# Tuning an antibody against an ATP synthase delta/epsilon domain

The surface this antibody covers consists mostly of β-strands, with a short loop, and mixes charged and nonpolar side chains. It belongs to the ATP synthase F1 complex delta/epsilon subunit N-terminal domain-containing protein from the Parcubacteria group.

Target sequence: MLRLIVAQVDKTLFEGEITQVTCPGEMGDLTVLSHHAPLVTPLRAGELKIVDHEGVETYIKVTGGILEVGSNTATILL

Starting antibody Fv: VH: QVKLVQSGAEVKKPGASVKVSCKASGYTFTDYDIAWVRQAPGQGLEWIGEIDPEDGDTNYAQKFQGRATMTADTSTSTVYMELSSLRSEDTAVYYCARVYDDGYYLYVWGQGTTVTVSS VL: DIQMTQSPSSLSASVGDRVTITCQASQDNGAYANWYQQKPGKAPKLLIYYNQARLSGVPSRFSGSGSGTDYTFTISSLQPEDIATYYCQQYDNNPWTFGGGTKVEIK

Structure prediction before any mutation:
């Protein structure tokens, strides 16, 4: 499982355990699963696609931000 | 596939009680609360309460405190909602819905149970 | 209990119009709004949760935003299939309360 946090200043937009998140990176979309190698990358405008453990898919619009991937965590600061 | 199936329509007289069932399938029954929401004819949605099937803990809207009783049977994966001392204004469609723990939102709903209270 | 004041109670708009529905909570509680669509004879359908998270299968013309006491739901280009009643729901305090609903019609 992957712990996802999507936040902006003083407000969490999403927090939970997921199976994957697909993010609009500047070099193209990238998908983060559990055990993904560490990285930090800027995001372009687009949508996050989140998939939970039951396969429920959710979209969150973003105008940019920073993706940080760590030990089974992904943090997206908008 | 996550699914909630409710018992059939009921016709009751004022002063009686009604017990509506909600059978869950397609997931681990004890992992999620079940909420009950009703809708009177031509009216909006009204939250009644919820039950945690793991330990039977309940939480009721103040309006229904003392009249609503929710129980869970883990052996049949079924939640029950009983409403006592029925009045004509309790005429409504009663829905169960699974409460998601990461947002407290109602994504999976039962089909609804029509309860009619008439003299 | 927190009251959710939803407005308007009804509206009529043309296909292609931008439709905006608002909900106002009686207290600033740091809550999130969920938005449901309901068609006659059907259970409500969740469209948006956490103010802005849109479920797959819900068209991208539906969106939400808000903070504090003020929450907004928008249909960017109204379609004939969007005729329904829309409800906000806040999650923060017990009980969880619904707005009074907004009936959307095509004129």
């Amino acid at each position: 499982m992957l712990r996802l946090i999507v936040a902006q200043v003083d407000k969490t937009l999403f927090e939970g355990e997921i199976t994957q998140v697909t993010c609009p990176g500047e070099m193209g979309d990238l998908t983060v699963l559990s055990h993904h190698a560490p990285l930090v990358t800027p995001l372009r405008a687009g949508e996050l696609k989140i998939v939970d453990h039951e396969g429920v898919e959710t979209y969150i619009k973003v105008t940019g931000g920073i993706l940080e991937v760590g030990s089974n965590t992904a943090t997206i600061l908008l | 596939q996550v699914k909630l199936v409710q018992s059939g329509a009921e016709v009751k007289k004022p002063g009686a009680s009604v017990k509506v069932s909600c059978k869950a399938s397609g997931y681990t029954f004890t992992d999620y609360d079940i909420a009950w929401v009703r809708q009177a004819p031509g009216q909006g949605l009204e939250w009644i309460g919820e039950i945690d099937p793991e330990d039977g803990d309940t939480n009721y809207a103040q309006k229904f405190q003392g009249r609503a009783t929710m129980t869970a049977d883990t052996s049949t994966s079924t939640v029950y909602m009983e409403l006592s001392s029925l009045r004509s204004e309790d005429t409504a469609v009663y829905y169960c819905a699974r409460v998601y723990d990461d947002g407290y939102y109602l994504y999976v709903w039962g089909q609804g149970t029509t309860v009619t209270v008439s003299s | 209990d927190i009251q959710m004041t939803q407005s308007p109670s009804s509206l009529s708009a043309s296909v292609g119009d931008r439709v905006t529905i608002t909900c106002q909570a009686s207290q600033d509680n740091g809550a999130y709004a969920n938005w449901y669509q309901q068609k006659p004879g059907k259970a409500p359908k969740l469209l948006i949760y956490y103010n802005q998270a849109r479920l797959s299968g819900v068209p991208s013309r539906f969106s939400g935003s808000g903070s504090g006491t003020d929450y907004t739901f928008t249909i960017s280009s109204l379609q004939p299939e969007d005729i329904a009643t829309y409800y906000c729901q806040q999650y923060d305090n017990n009980p969880w309360t619904f707005g009074g609903g907004t009936k959307v019609e095509i004129k």

Numbering is sequential along each chain and follows no antibody scheme. All structures and outcomes here are computed, and none has been checked by experiment.

## Step 1

Q: Heavy-chain Tyr100 grazes target Glu54, and light-chain Asn51 grazes target Lys11. What does heavy-chain Y100R + light-chain N51D do?

A: The variant is predicted to bind far more tightly and becomes the current lead. Arg100 forms salt bridges with target Asp52 and Glu54, and Asp51 pairs with target Lys11. Complementary charges probably explain the gain, though each mutation's share is unknown.

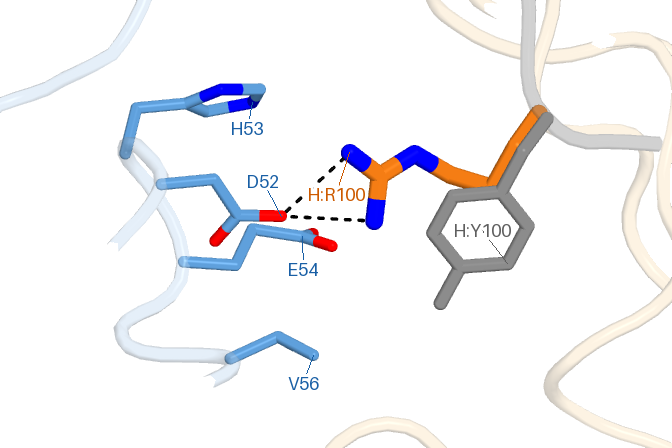
Heavy-chain Y100R, old side chain gray and new orange, with target Asp52, His53, Glu54 and Val56 in blue. The close-ups each come from a single predicted structure, whose polar contacts are dashed; the description keeps to bonds found in a majority of the models.

## Step 2

Q: Heavy-chain Leu106 has no lasting contact with the target. What follows from L106M?

A: Predicted binding is about the same, so the lead stays. Methionine also makes no stable contact, which may be why the swap matters little.

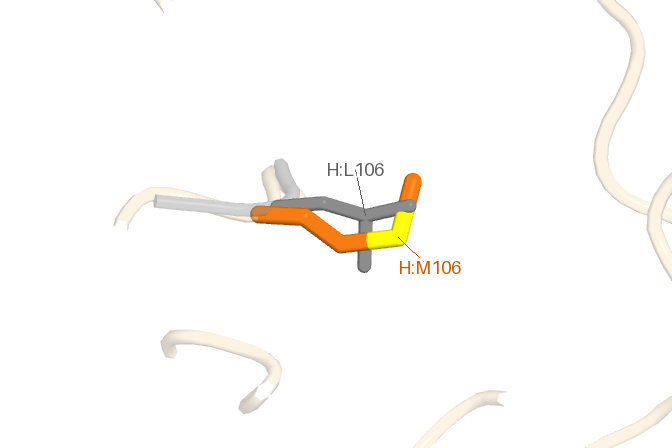
Heavy-chain L106M, with no target residue close enough to draw.

## Step 3

Q: Heavy-chain Tyr32 hydrogen-bonds to target His53, light-chain Tyr50 rests on target Phe14, and light-chain Ser56 pairs backbones with target Glu57. How does heavy-chain Y32L + light-chain Y50I + light-chain S56I fare?

A: It is expected to be a much weaker binder and is dropped. The complex cannot be modelled reliably, so there are no new contacts to interpret.

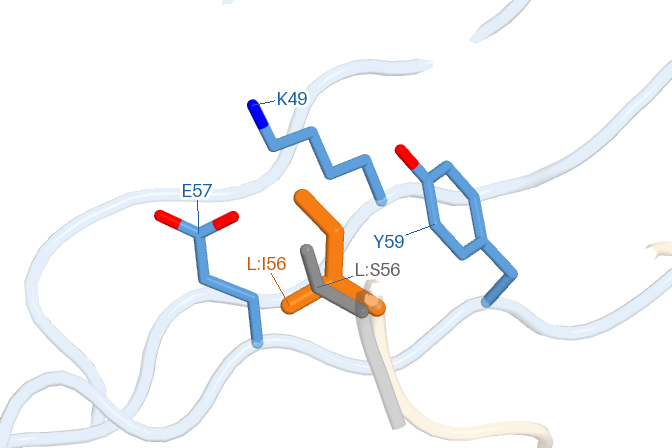
Light-chain S56I with target Lys49, Glu57 and Tyr59.

## Step 4

Q: Heavy-chain Tyr32 and light-chain Ser56 still meet target His53 and Glu57, while light-chain Tyr49 touches target Phe14 and hydrogen-bonds to Thr58. What about heavy-chain Y32Q + light-chain Y49M + light-chain S56R?

A: This design is predicted to bind more weakly and is set aside. Arg56 adds a salt bridge to target Glu57, but Gln32 only brushes target Glu54, and Met49 simply leans on target Thr58. The lost tyrosine hydrogen bonds may outweigh the new bridge.

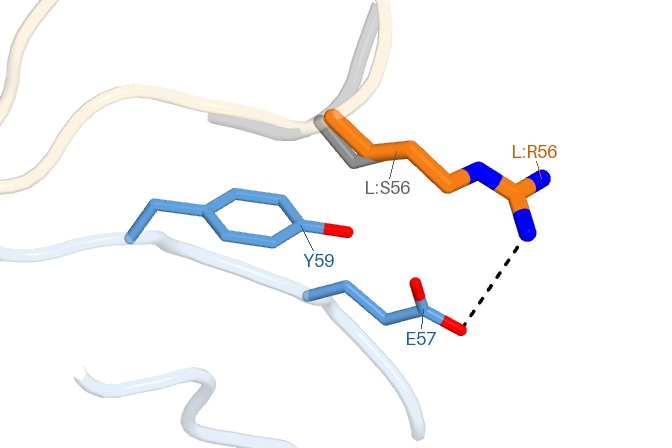
Light-chain S56R with target Glu57 and Tyr59.

## Step 5

Q: Heavy-chain Tyr107, in CDR-H3, lies against target Val56. What happens with Y107L?

A: A stronger binder is expected, and it becomes the current lead. Leu107 meets the same valine. A smaller aliphatic side chain may fit it better, although the contacts alone do not explain the gain.

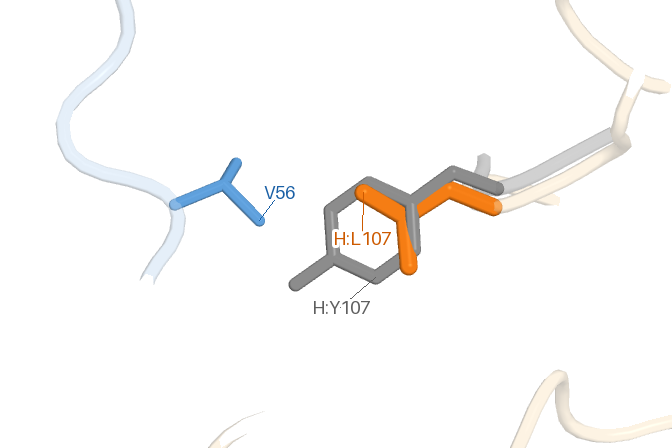
Heavy-chain Y107L with target Val56.

## Step 6

Q: Heavy-chain Leu107 now rests on target Val56, and light-chain Leu55 skims target Val56, Glu57 and Thr58. How does heavy-chain L107G + light-chain L55H compare?

A: Predicted binding weakens, so both leucines stay. His55 reaches target Val56, but Gly107 loses it. Removing the side chain at 107 plausibly costs nonpolar contact that histidine cannot replace.

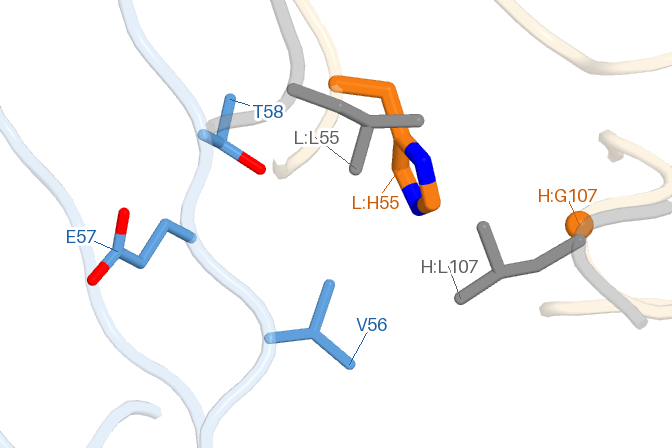
Light-chain L55H + heavy-chain L107G with target Val56, Glu57 and Thr58.

## Step 7

Q: Heavy-chain Gly103 and Tyr105 and light-chain Asp92 all lack stable target contacts. What comes of heavy-chain G103Y + heavy-chain Y105I + light-chain D92Y?

A: The design is predicted to bind more tightly, and all three mutations join the current lead. Tyr103 settles against target Phe14, while Ile105 and Tyr92 stay unengaged. Light-chain Tyr50 also gains contact with target Leu13. Fuller cover of this hydrophobic patch is a likely reason, though no mutation is tested alone.

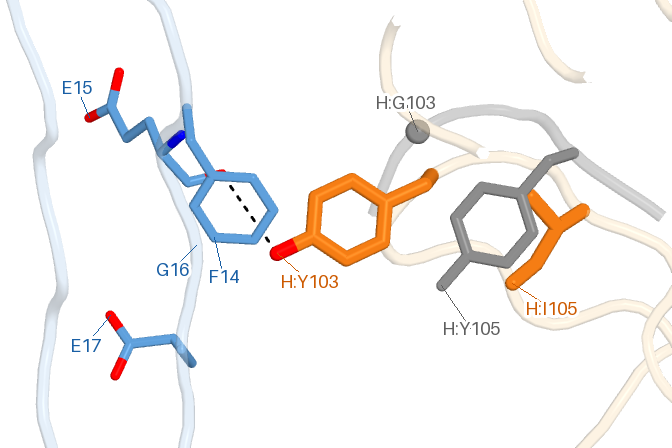
Heavy-chain G103Y + Y105I with target Phe14, Glu15, Gly16 and Glu17.

## Step 8

Q: Neither heavy-chain Asp101 nor light-chain Ala33 consistently touches the target. What does heavy-chain D101K + light-chain A33V bring?

A: A far weaker binder is expected, and the lead stands. Neither new residue engages the target, yet hydrogen bonds vanish from heavy-chain Tyr32 to target His53, and from light-chain Tyr32 and Tyr50 to the target backbone at Thr12 and Glu15. The mutations may disturb the shape of the binding loops.

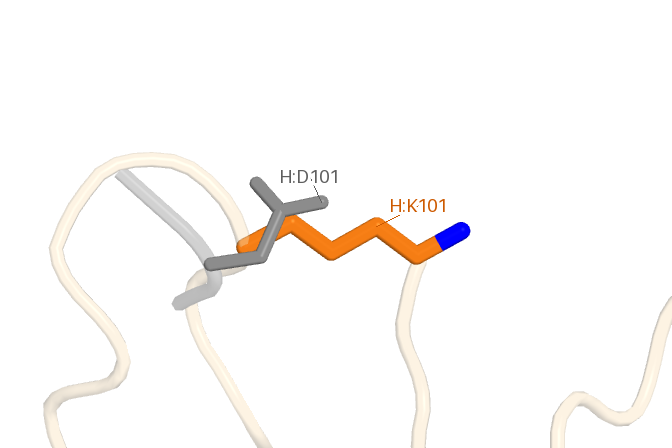
Heavy-chain D101K, with no target residue near enough to show.

## Step 9

Q: Heavy-chain Arg100 bridges target Asp52 and Glu54, light-chain Tyr32 hydrogen-bonds to the backbone of target Thr12, and light-chain Ala53 brushes target Phe14 and Thr58 through Ile60. What results from heavy-chain R100H + light-chain Y32F + light-chain A53P?

A: The variant is predicted to bind much more weakly and is discarded. His100 offers only a hydrogen bond to target Asp52, Phe32 touches target Lys11 and Thr12 without the backbone bond, and Pro53 meets target Ile60. Losing the charge and the hydroxyl probably costs more than the new packing returns.

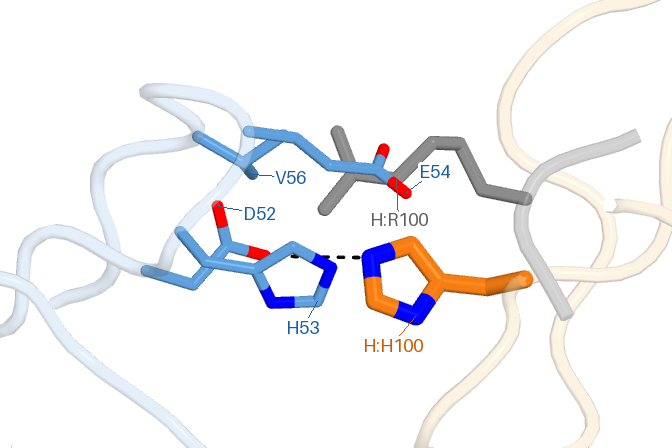
Heavy-chain R100H with target Asp52, His53, Glu54 and Val56.

## Step 10

Q: Heavy-chain Tyr104, in CDR-H3, makes no persistent target contact. What is the effect of Y104E?

A: Weaker binding is predicted, so tyrosine stays. Glu104 makes no lasting contact either, but light-chain Tyr50 loses target Leu13 and the Glu15 backbone. The cause may be a shifted loop, or added negative charge near an acidic surface.

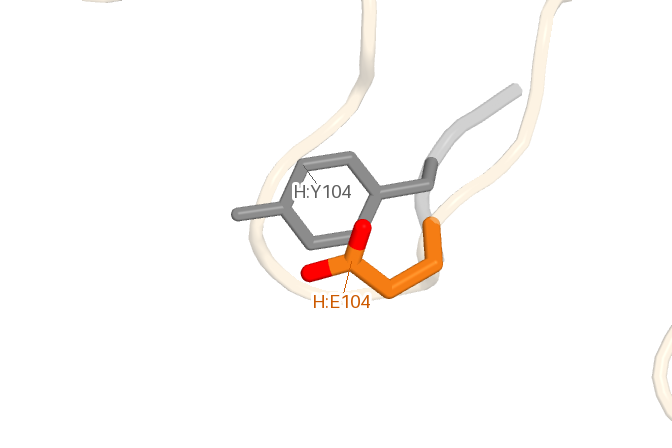
Heavy-chain Y104E, with no target residue within drawing range.

## Step 11

Q: Heavy-chain Tyr27 has no stable target partner, and heavy-chain Tyr32 hydrogen-bonds to target His53. Light-chain Tyr50 covers target Leu13 and Phe14 and bonds to the Glu15 backbone. Where does heavy-chain Y27N + heavy-chain Y32H + light-chain Y50M land?

A: It is predicted to bind about as tightly as the current lead, which is retained. Asn27 stays unengaged, His32 hydrogen-bonds to target Glu54, and Met50 keeps target Phe14. Heavy-chain Tyr103 gains a hydrogen bond to target Asp52, while heavy-chain Leu107 loses target Val56. Gains and losses may cancel.

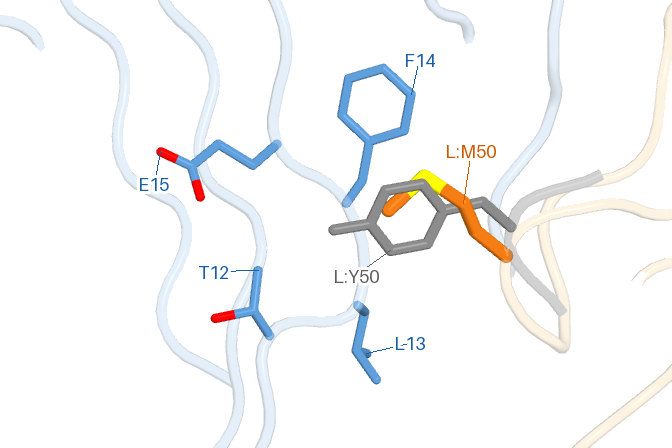
Light-chain Y50M with target Thr12, Leu13, Phe14 and Glu15.

## Step 12

Q: Heavy-chain Tyr32 bonds to target His53, and light-chain Ala53 lightly touches target Phe14 and Thr58 through Ile60. What about heavy-chain Y32K + light-chain A53Y?

A: This pair is expected to give a far weaker binder and is rejected. No dependable binding arrangement emerges. Tyrosine may be too bulky for alanine's place, but the lysine could also be responsible.

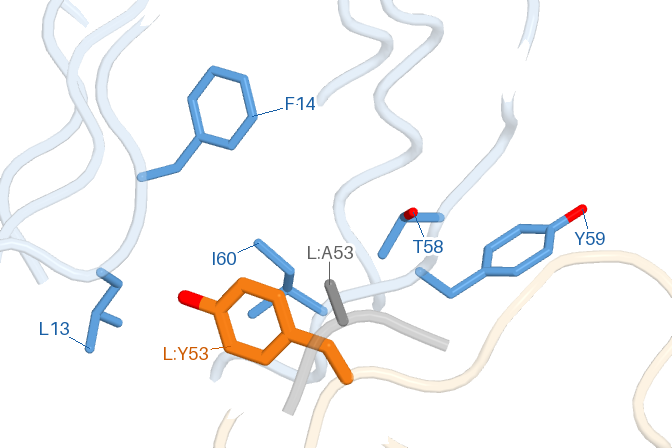
Light-chain A53Y with target Leu13, Phe14, Thr58, Tyr59 and Ile60.

## Step 13

Q: Heavy-chain Tyr103 sits against target Phe14. Light-chain Arg54 forms a salt bridge with target Glu47 and lies along target Tyr59, pairing backbones with it. How does heavy-chain Y103N + light-chain R54Y turn out?

A: Predicted binding is much weaker, and the lead is unchanged. Asn103 loses target Phe14. Tyr54 keeps target Tyr59 and adds Lys61, but only hydrogen-bonds to Glu47. The missing aromatic contact and salt bridge could both contribute.

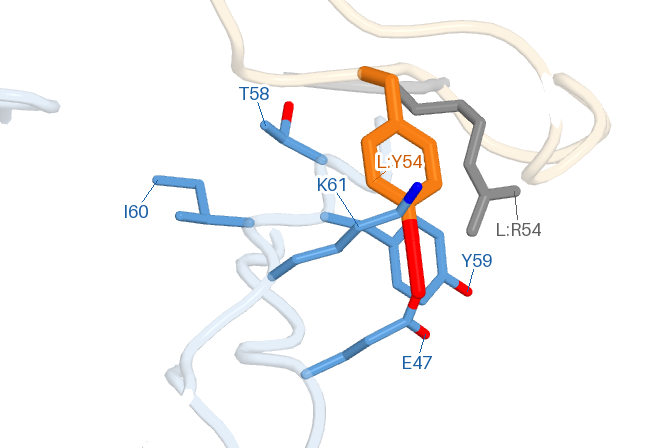
Light-chain R54Y with target Glu47, Tyr59 and Lys61.

## Step 14

Q: Heavy-chain Arg98 forms a salt bridge with target Glu54, and light-chain Leu55 skims target Val56 through Thr58. What does heavy-chain R98I + light-chain L55R do?

A: The variant is predicted to bind far more weakly and is not kept. Its placement on the target is uncertain. Isoleucine cannot form the salt bridge, and arginine may fit poorly at 55, but these effects cannot be separated.

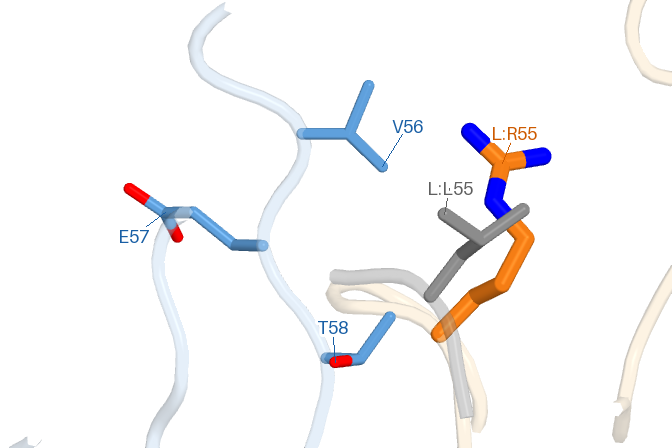
Light-chain L55R with target Val56, Glu57 and Thr58.

## Step 15

Q: Light-chain Arg54, in CDR-L2, still engages target Glu47 and Tyr59. What happens with R54G alone?

A: A much weaker binder is expected, so arginine stays. The modelled complex is too uncertain to give contacts. Glycine removes the charge and side-chain packing, and its flexibility may also loosen the backbone pairing.

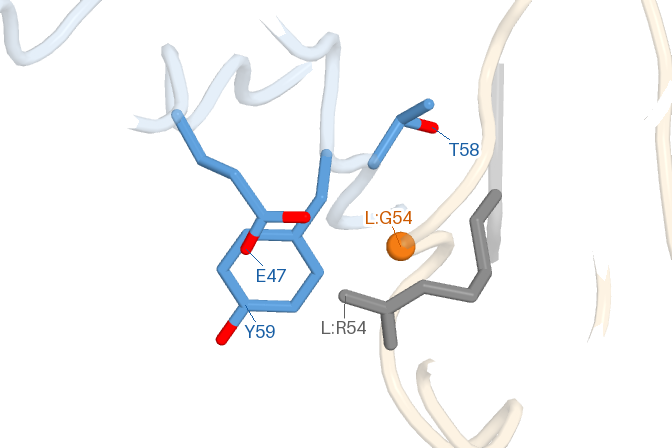
Light-chain R54G, laid onto the earlier design's pose, with target Glu47, Thr58 and Tyr59.

## What the predictions favor

The best design is the lead from step 7, predicted to bind far more tightly than the start. It carries heavy-chain Y100R + G103Y + Y105I + Y107L and light-chain N51D + D92Y.

Final sequence: VH: QVKLVQSGAEVKKPGASVKVSCKASGYTFTDYDIAWVRQAPGQGLEWIGEIDPEDGDTNYAQKFQGRATMTADTSTSTVYMELSSLRSEDTAVYYCARVRDDYYILLVWGQGTTVTVSS VL: DIQMTQSPSSLSASVGDRVTITCQASQDNGAYANWYQQKPGKAPKLLIYYDQARLSGVPSRFSGSGSGTDYTFTISSLQPEDIATYYCQQYYNNPWTFGGGTKVEIK

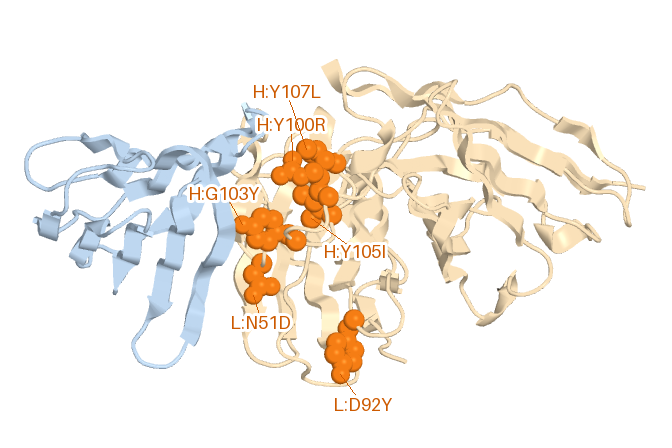
The final complex, target pale blue and binder pale orange, with side chains that differ from the start as orange spheres.

The predictions favor arginines facing the target's acidic residues: heavy-chain Arg98 and Arg100 at the Asp52 and Glu54 patch, and light-chain Arg54 at Glu47. Only Arg54 is tested alone, and an extra salt bridge, as with light-chain Arg56, guarantees no gain.

They also favor nonpolar cover, with leucine at heavy-chain 107 on target Val56 and probably an aromatic ring at heavy-chain 103 on target Phe14. Light-chain Tyr32, Tyr49 and Tyr50 hydrogen-bond to the target's strands, while light-chain Arg54 and Ser56 pair backbones with target Tyr59 and Glu57. Heavy-chain 32 and light-chain 50 show some latitude, accepting histidine and methionine in one combination.

The predictions argue against glycine at light-chain 54 and glutamate at heavy-chain 104. Combined mutations suggest, less firmly, avoiding a bulky ring at light-chain 53, histidine or arginine at light-chain 55, and the assumption that positions without target contacts, such as heavy-chain 101 and light-chain 33, are free to change.